# Editing a minibinder against a Flavobacterium 4'-phosphopantetheinyl transferase domain-containing protein

The target is a 4'-phosphopantetheinyl transferase domain-containing protein from Flavobacterium.

Target sequence: MIGNDVVDLVLAKTESNWRRKGYLDKLYTTWEQTIIKKSVHPDEMVWVLWSIKESVYKAYQRIEYNEGFYPIKIEVQSLENDGDGYNSTTALFGILFYGQTTIKDGIVHTVVVQYKSDLEKIKRLPVTNYKKNKKGLPIHVHTGAPVSVSHHGRSTIVVGLDYNNL

Starting minibinder sequence: VSLADLPPEERFGEGYVRARRIRERYGAAVSNHVVAFLAAQDFDDETWDLLERVAARVDLERMRRILAALNRLEPEEQRELIRRAAEAV

All structures and outcomes here are model-based predictions, and none has been tested experimentally.

## Gly13 to Glu

For Gly13 to Glu, predicted binding to the target is higher. In the binder's first helix, glycine only grazes the target loop from Gly68 to Tyr70. Glutamate reaches far enough to lie against Tyr70 and form a salt bridge with target Lys73, which plausibly explains the gain, though new hydrogen bonds also appear elsewhere. This mutant becomes the template, the design on which further edits are made.

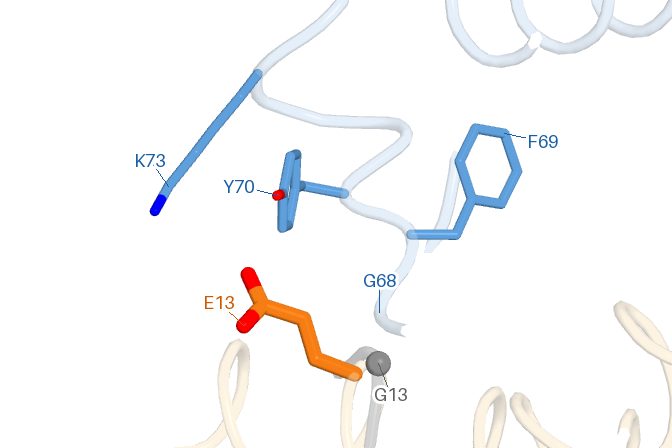
Gly13 to Glu beside target Tyr70 and Lys73, with the old side chain gray, the new one orange and target residues blue. The close-ups each come from a single predicted structure, whose polar contacts are dashed; only those that persist from model to model count as bonds in the text.

## Phe37 to Ile

It seems from the model that the Phe37 to Ile mutant binds less strongly than the template. The phenylalanine, in the binder's second helix, rests against target Ser16 and Tyr23. Isoleucine keeps Ser16 but trades Tyr23 for Glu15, and binder Asn32 loses its hydrogen bond to target Glu54. A short, branched side chain probably covers this surface less well than a flat ring. Phe37 stays.

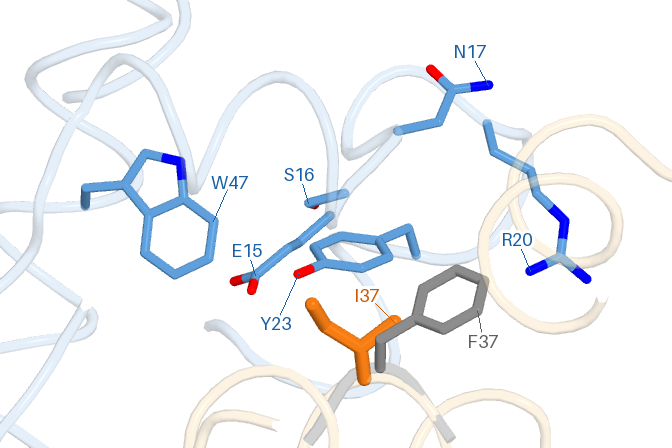
Phe37 to Ile, with target Glu15, Ser16 and Tyr23.

## Phe37 to Trp

Set against the template, the Phe37 to Trp mutant comes out about equal in predicted binding. Tryptophan preserves the contacts with target Ser16 and Tyr23 and adds a hydrogen bond to the backbone of Asn17. A larger ring evidently fits, but the extra bond brings no clear benefit, and the template is unchanged.

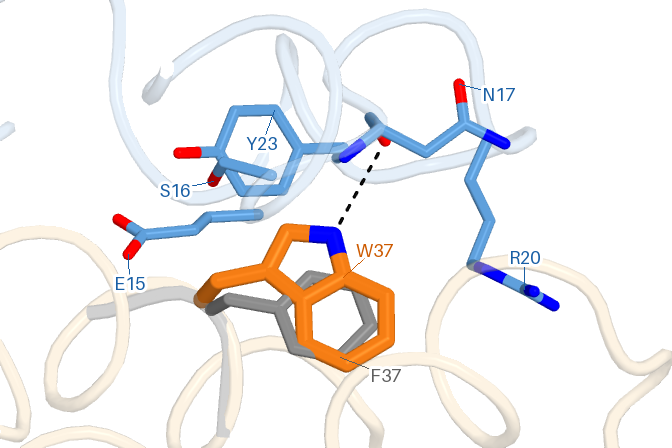
Phe37 to Trp, with target Ser16, Asn17 and Tyr23.

## His33 to Gln

With His33 to Gln, computed binding rises. The histidine, in the second helix, sits among target Val7, Trp47, Trp50 and His152 and hydrogen-bonds to Asp5. Glutamine gives up Asp5 and Trp50, touches Ala12 and hydrogen-bonds to His152, while its backbone bonds to Ser16. A flexible, neutral amide may meet the polar groups in this largely aromatic pocket more easily than a rigid ring does. Gln33 is carried forward.

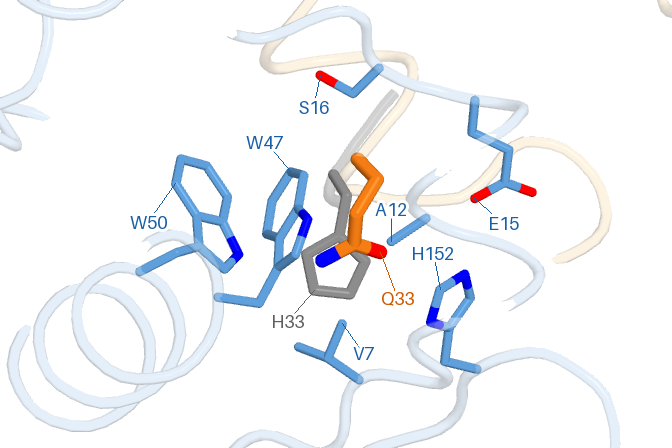
His33 to Gln among target Val7, Trp47, Trp50 and His152.

## Tyr16 to Trp

The Tyr16 to Trp mutant appears, in the model, to bind more strongly than the template. From the first helix, tyrosine leans on target Phe69 alone, whereas tryptophan spans Trp50, Gly68 and Phe69. Binder Phe12 also regains a contact with Phe69. The broader ring likely buries more of this aromatic patch, outweighing the contacts Gln33 loses with target Ala12 and Ser16. Trp16 joins the template.

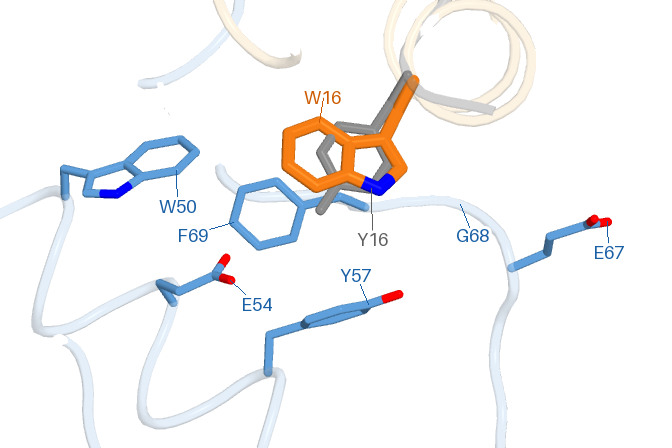
Tyr16 to Trp, with target Trp50, Gly68 and Phe69.

## Ala68 to Arg

Compared with the template, the Ala68 to Arg mutant has about the same predicted binding. Neither side chain at this position in the binder's fourth helix makes lasting contact with the target, so the added charge presumably has nothing to act on. The alanine is retained.

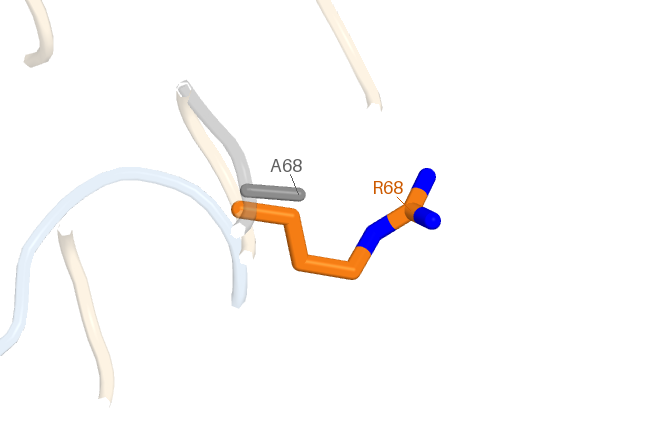
Ala68 to Arg, with no target residue near enough to be drawn.

## Glu14 to Arg and Phe37 to Trp

For Glu14 to Arg together with Phe37 to Trp, predicted binding is lower. Binder position 14, in the first helix, stays clear of the target with either residue. Trp37 keeps the phenylalanine's contacts and again bonds to the backbone of target Asn17. Elsewhere, binder Trp16 leaves target Trp50, Gln33 loses its bond to target His152, and binder Arg11 approaches the like charge of target Lys26. These shifts could account for the decline, but it cannot be pinned on either edit. Neither is kept.

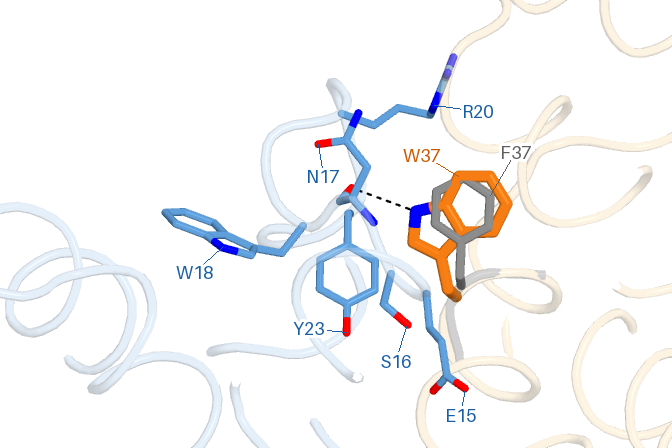
Phe37 to Trp in the mutant that also carries Glu14 to Arg, with target Ser16, Asn17, Arg20 and Tyr23.

## Leu3 to Ile and Phe37 to Trp

The model suggests that the mutant combining Leu3 to Ile and Phe37 to Trp binds less strongly than the template. Position 3, in the binder's opening loop, is away from the target before and after. Trp37 makes its bond to the target Asn17 backbone but loses touch with target Arg20. Two declines sharing Trp37 cast suspicion on it, although it was neutral on an earlier template and has not been tried alone on this one. The template stands.

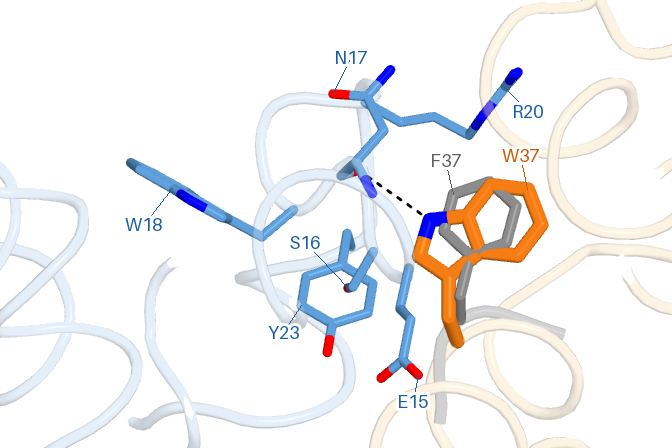
Phe37 to Trp in the mutant that also carries Leu3 to Ile, with target Ser16, Asn17, Arg20 and Tyr23.

## Gln33 to Arg

Next to the template, the Gln33 to Arg mutant falls far behind in predicted binding. Its contacts look attractive: arginine keeps glutamine's interactions with target Trp47 and His152, reaches Trp50, and forms salt bridges with Asp5 and Glu15. Meanwhile, however, binder Phe12 leaves target Phe69 and Pro71, and Trp16 leaves Trp50. My reading is that the long, charged side chain is costly to bury and unsettles the neighbouring aromatic contacts. Gln33 remains.

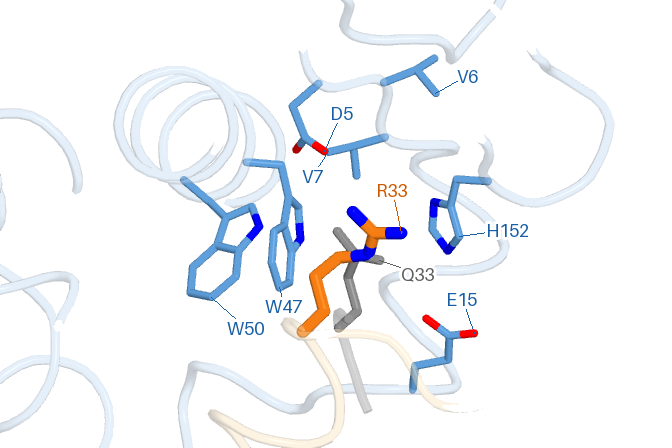
Gln33 to Arg, with target Asp5, Glu15, Trp47, Trp50 and His152.

## Phe12 to Ala

With Phe12 to Ala, modelled binding drops. This first-helix phenylalanine nestles against target Leu27, Phe69 and Pro71, while alanine touches only Tyr70. Neighbouring contacts rearrange, and binder Arg20 gains a salt bridge with target Glu54, but that apparently cannot replace the hydrophobic surface the ring buried. Phe12 stays.

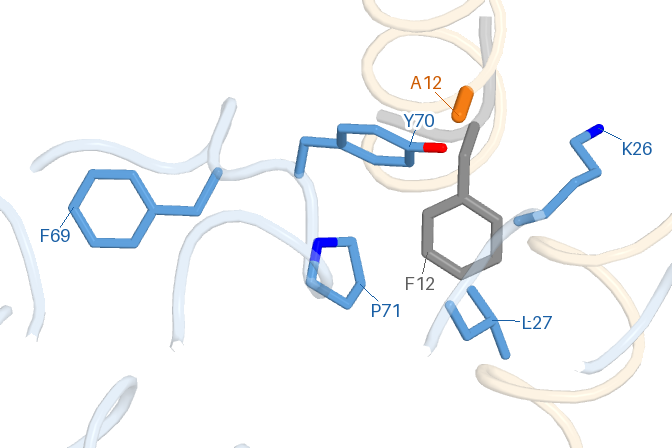
Phe12 to Ala, with target Leu27, Phe69, Tyr70 and Pro71.

## Ser31 to Gly

The Ser31 to Gly mutant is predicted to bind far less strongly than the template. The serine, in the loop leading into the second helix, hydrogen-bonds to target Glu15. With glycine, the model cannot place the binder reliably, so there are no new contacts to read. Losing the hydroxyl removes that bond, and glycine may also loosen the start of the helix. The edit is discarded.

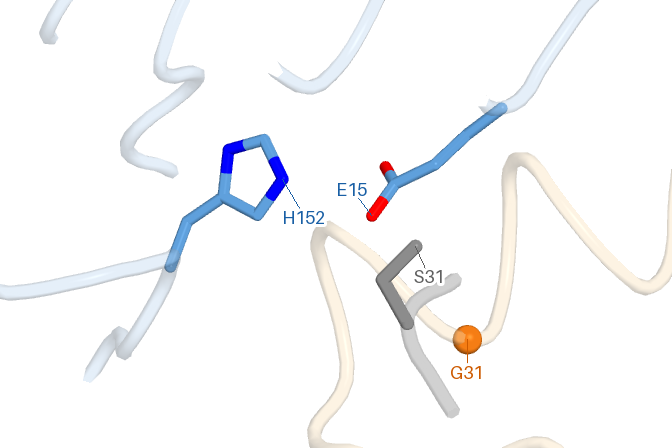
Ser31 to Gly, with target Glu15 and His152.

## Gln33 to His and Ile66 to Val

Relative to the template, the mutant with Gln33 to His and Ile66 to Val is far weaker in computed binding. Histidine keeps the contacts with target Trp47 and His152, adds Val7 and hydrogen-bonds to Trp50, so the contacts do not explain the loss. Binder position 66, in the fourth helix, does not engage the target either way, though a smaller side chain could affect the binder's own packing. The earlier advantage of glutamine over histidine points the same way, but the two edits are not separated here. Neither is carried forward.

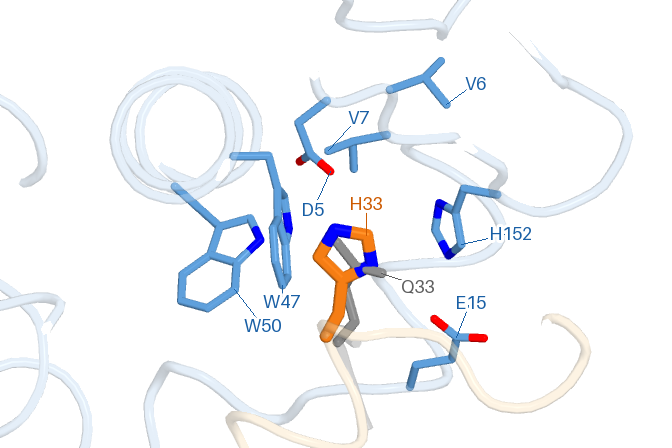
Gln33 to His in the mutant that also carries Ile66 to Val, with target Val7, Trp47, Trp50 and His152.

## Asn71 to Gln

For Asn71 to Gln, predicted binding holds about steady. From the fourth helix, asparagine touches target Ser16 and hydrogen-bonds to the backbone of Thr14 and Asn17. Glutamine bonds to the backbone of Glu15 and Asn17 instead, and its own backbone bonds to target Asn17 and Arg20. Binder Phe12 and Phe37 each lose an aromatic neighbour. This stretch of target backbone seems able to accept either amide, and Asn71 is retained.

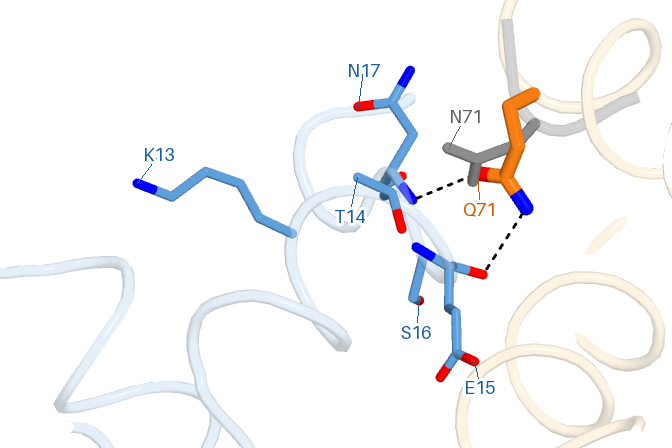
Asn71 to Gln beside target Thr14, Glu15, Ser16 and Asn17.

## Glu14 to Arg and Asn32 to Leu

It seems from the prediction that the mutant with Glu14 to Arg and Asn32 to Leu binds more strongly than the template. Arg14 again stays off the target. At the start of the second helix, Asn32 hydrogen-bonds to target Glu54, while leucine merely brushes Trp50 and Glu54. The new contacts come from the first helix, where binder Pro8 meets target Lys26 and Glu9 meets target Ile72, although Arg11 also nears the like charge of Lys26. The binder may be seated a little differently, but the edited residues' own contacts do not explain the gain, and neither edit can claim it alone. Both enter the template.

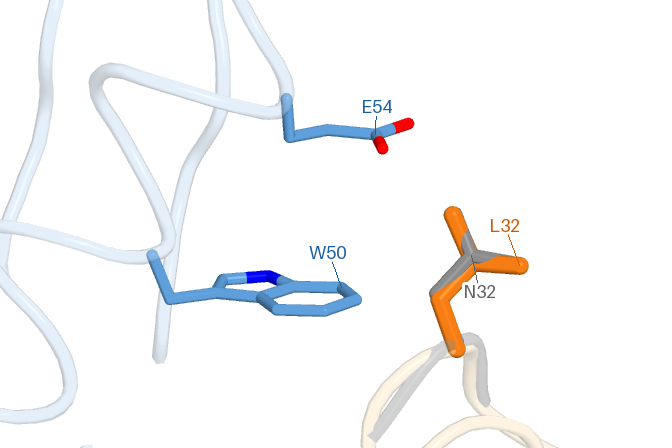
Asn32 to Leu in the mutant that also carries Glu14 to Arg, with target Trp50 and Glu54.

## Glu9 to Lys

Benchmarked against the template, the Glu9 to Lys mutant has weaker predicted binding. Both side chains lie against target Ile72, but with lysine, binder Glu13, one helical turn away, loses its salt bridge to target Lys73. A positive charge here may compete for Glu13 or be repelled by the target's nearby lysines. Glu9 stays.

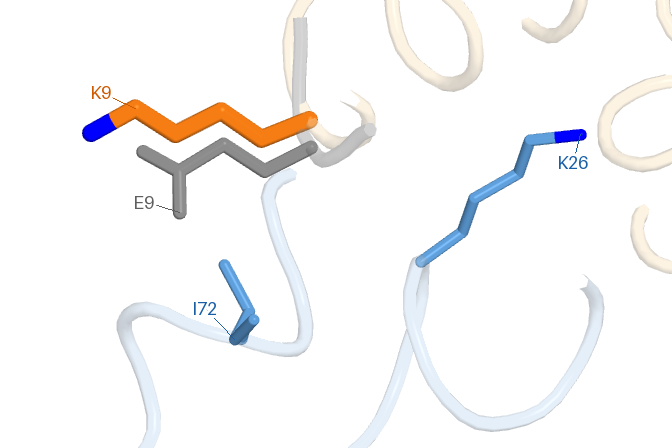
Glu9 to Lys, with target Lys26 and Ile72.

## Phe37 to Lys

With Phe37 to Lys, predicted binding is far lower. In this template the ring lies against target Ser16 and Asn17, and with lysine the model finds no dependable arrangement of the complex. A flexible cation is probably a poor substitute for a flat ring, especially near target Arg20. The template keeps Phe37.

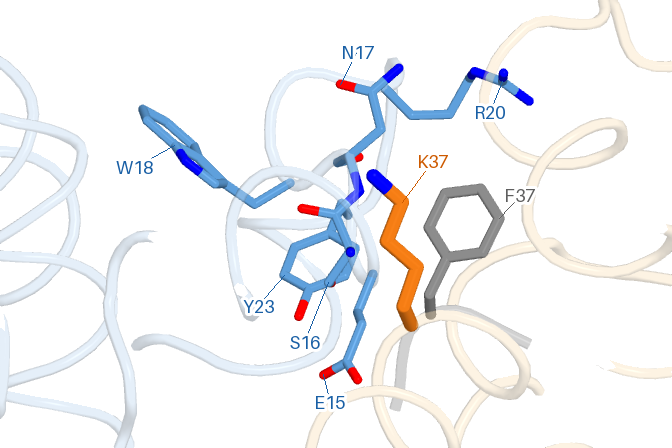
Phe37 to Lys, with the mutant laid onto the template's pose beside target Ser16, Asn17, Arg20 and Tyr23.

## The final design

The best design carries Gly13 to Glu, Glu14 to Arg, Tyr16 to Trp, Asn32 to Leu and His33 to Gln. It is predicted to bind far better than the starting design, and its interface is modelled with confidence.

Final sequence: VSLADLPPEERFERGWVRARRIRERYGAAVSLQVVAFLAAQDFDDETWDLLERVAARVDLERMRRILAALNRLEPEEQRELIRRAAEAV

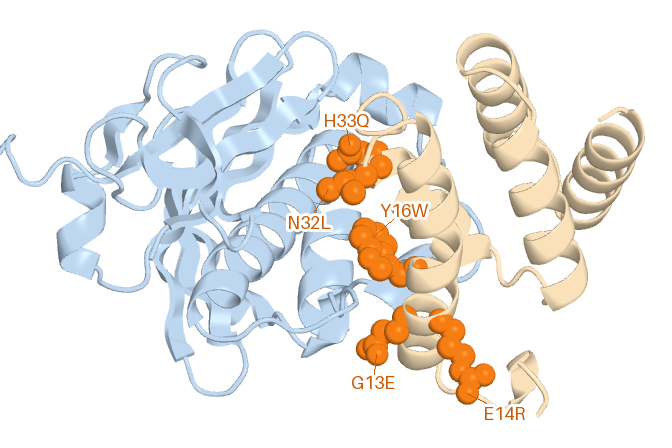
The whole final complex, with the target pale blue, the binder pale orange and the side chains that differ from the start as orange spheres.

## What this target wants from a binder

Along the binder's first helix, the predictions favor large aromatic side chains: Phe12 against target Leu27 and Pro71, and Trp16 across target Trp50 and Phe69. Beside them they favor acidic residues, with Glu13 pairing with target Lys73 and glutamate preferred to lysine at position 9.

Around the second helix, they favor Ser31 bonding to target Glu15, a neutral glutamine at 33 against target Trp47 and His152, and phenylalanine at 37 over target Ser16 and Asn17. Tryptophan at 37 is at best equivalent. Either amide serves at binder position 71, facing the target backbone, and Arg14 with Leu32 is supported only as a pair. The salt bridge from binder Asp42 to target Lys26 is present in both the starting and final designs, but no edit probes it.

The predictions argue against stripping the side chain from binder position 12 or 31, putting isoleucine or lysine at 37, and putting arginine or histidine at 33. As position 33 shows, additional salt bridges and hydrogen bonds do not guarantee better predicted binding, so each edit needs to be judged along with what happens to the contacts around it.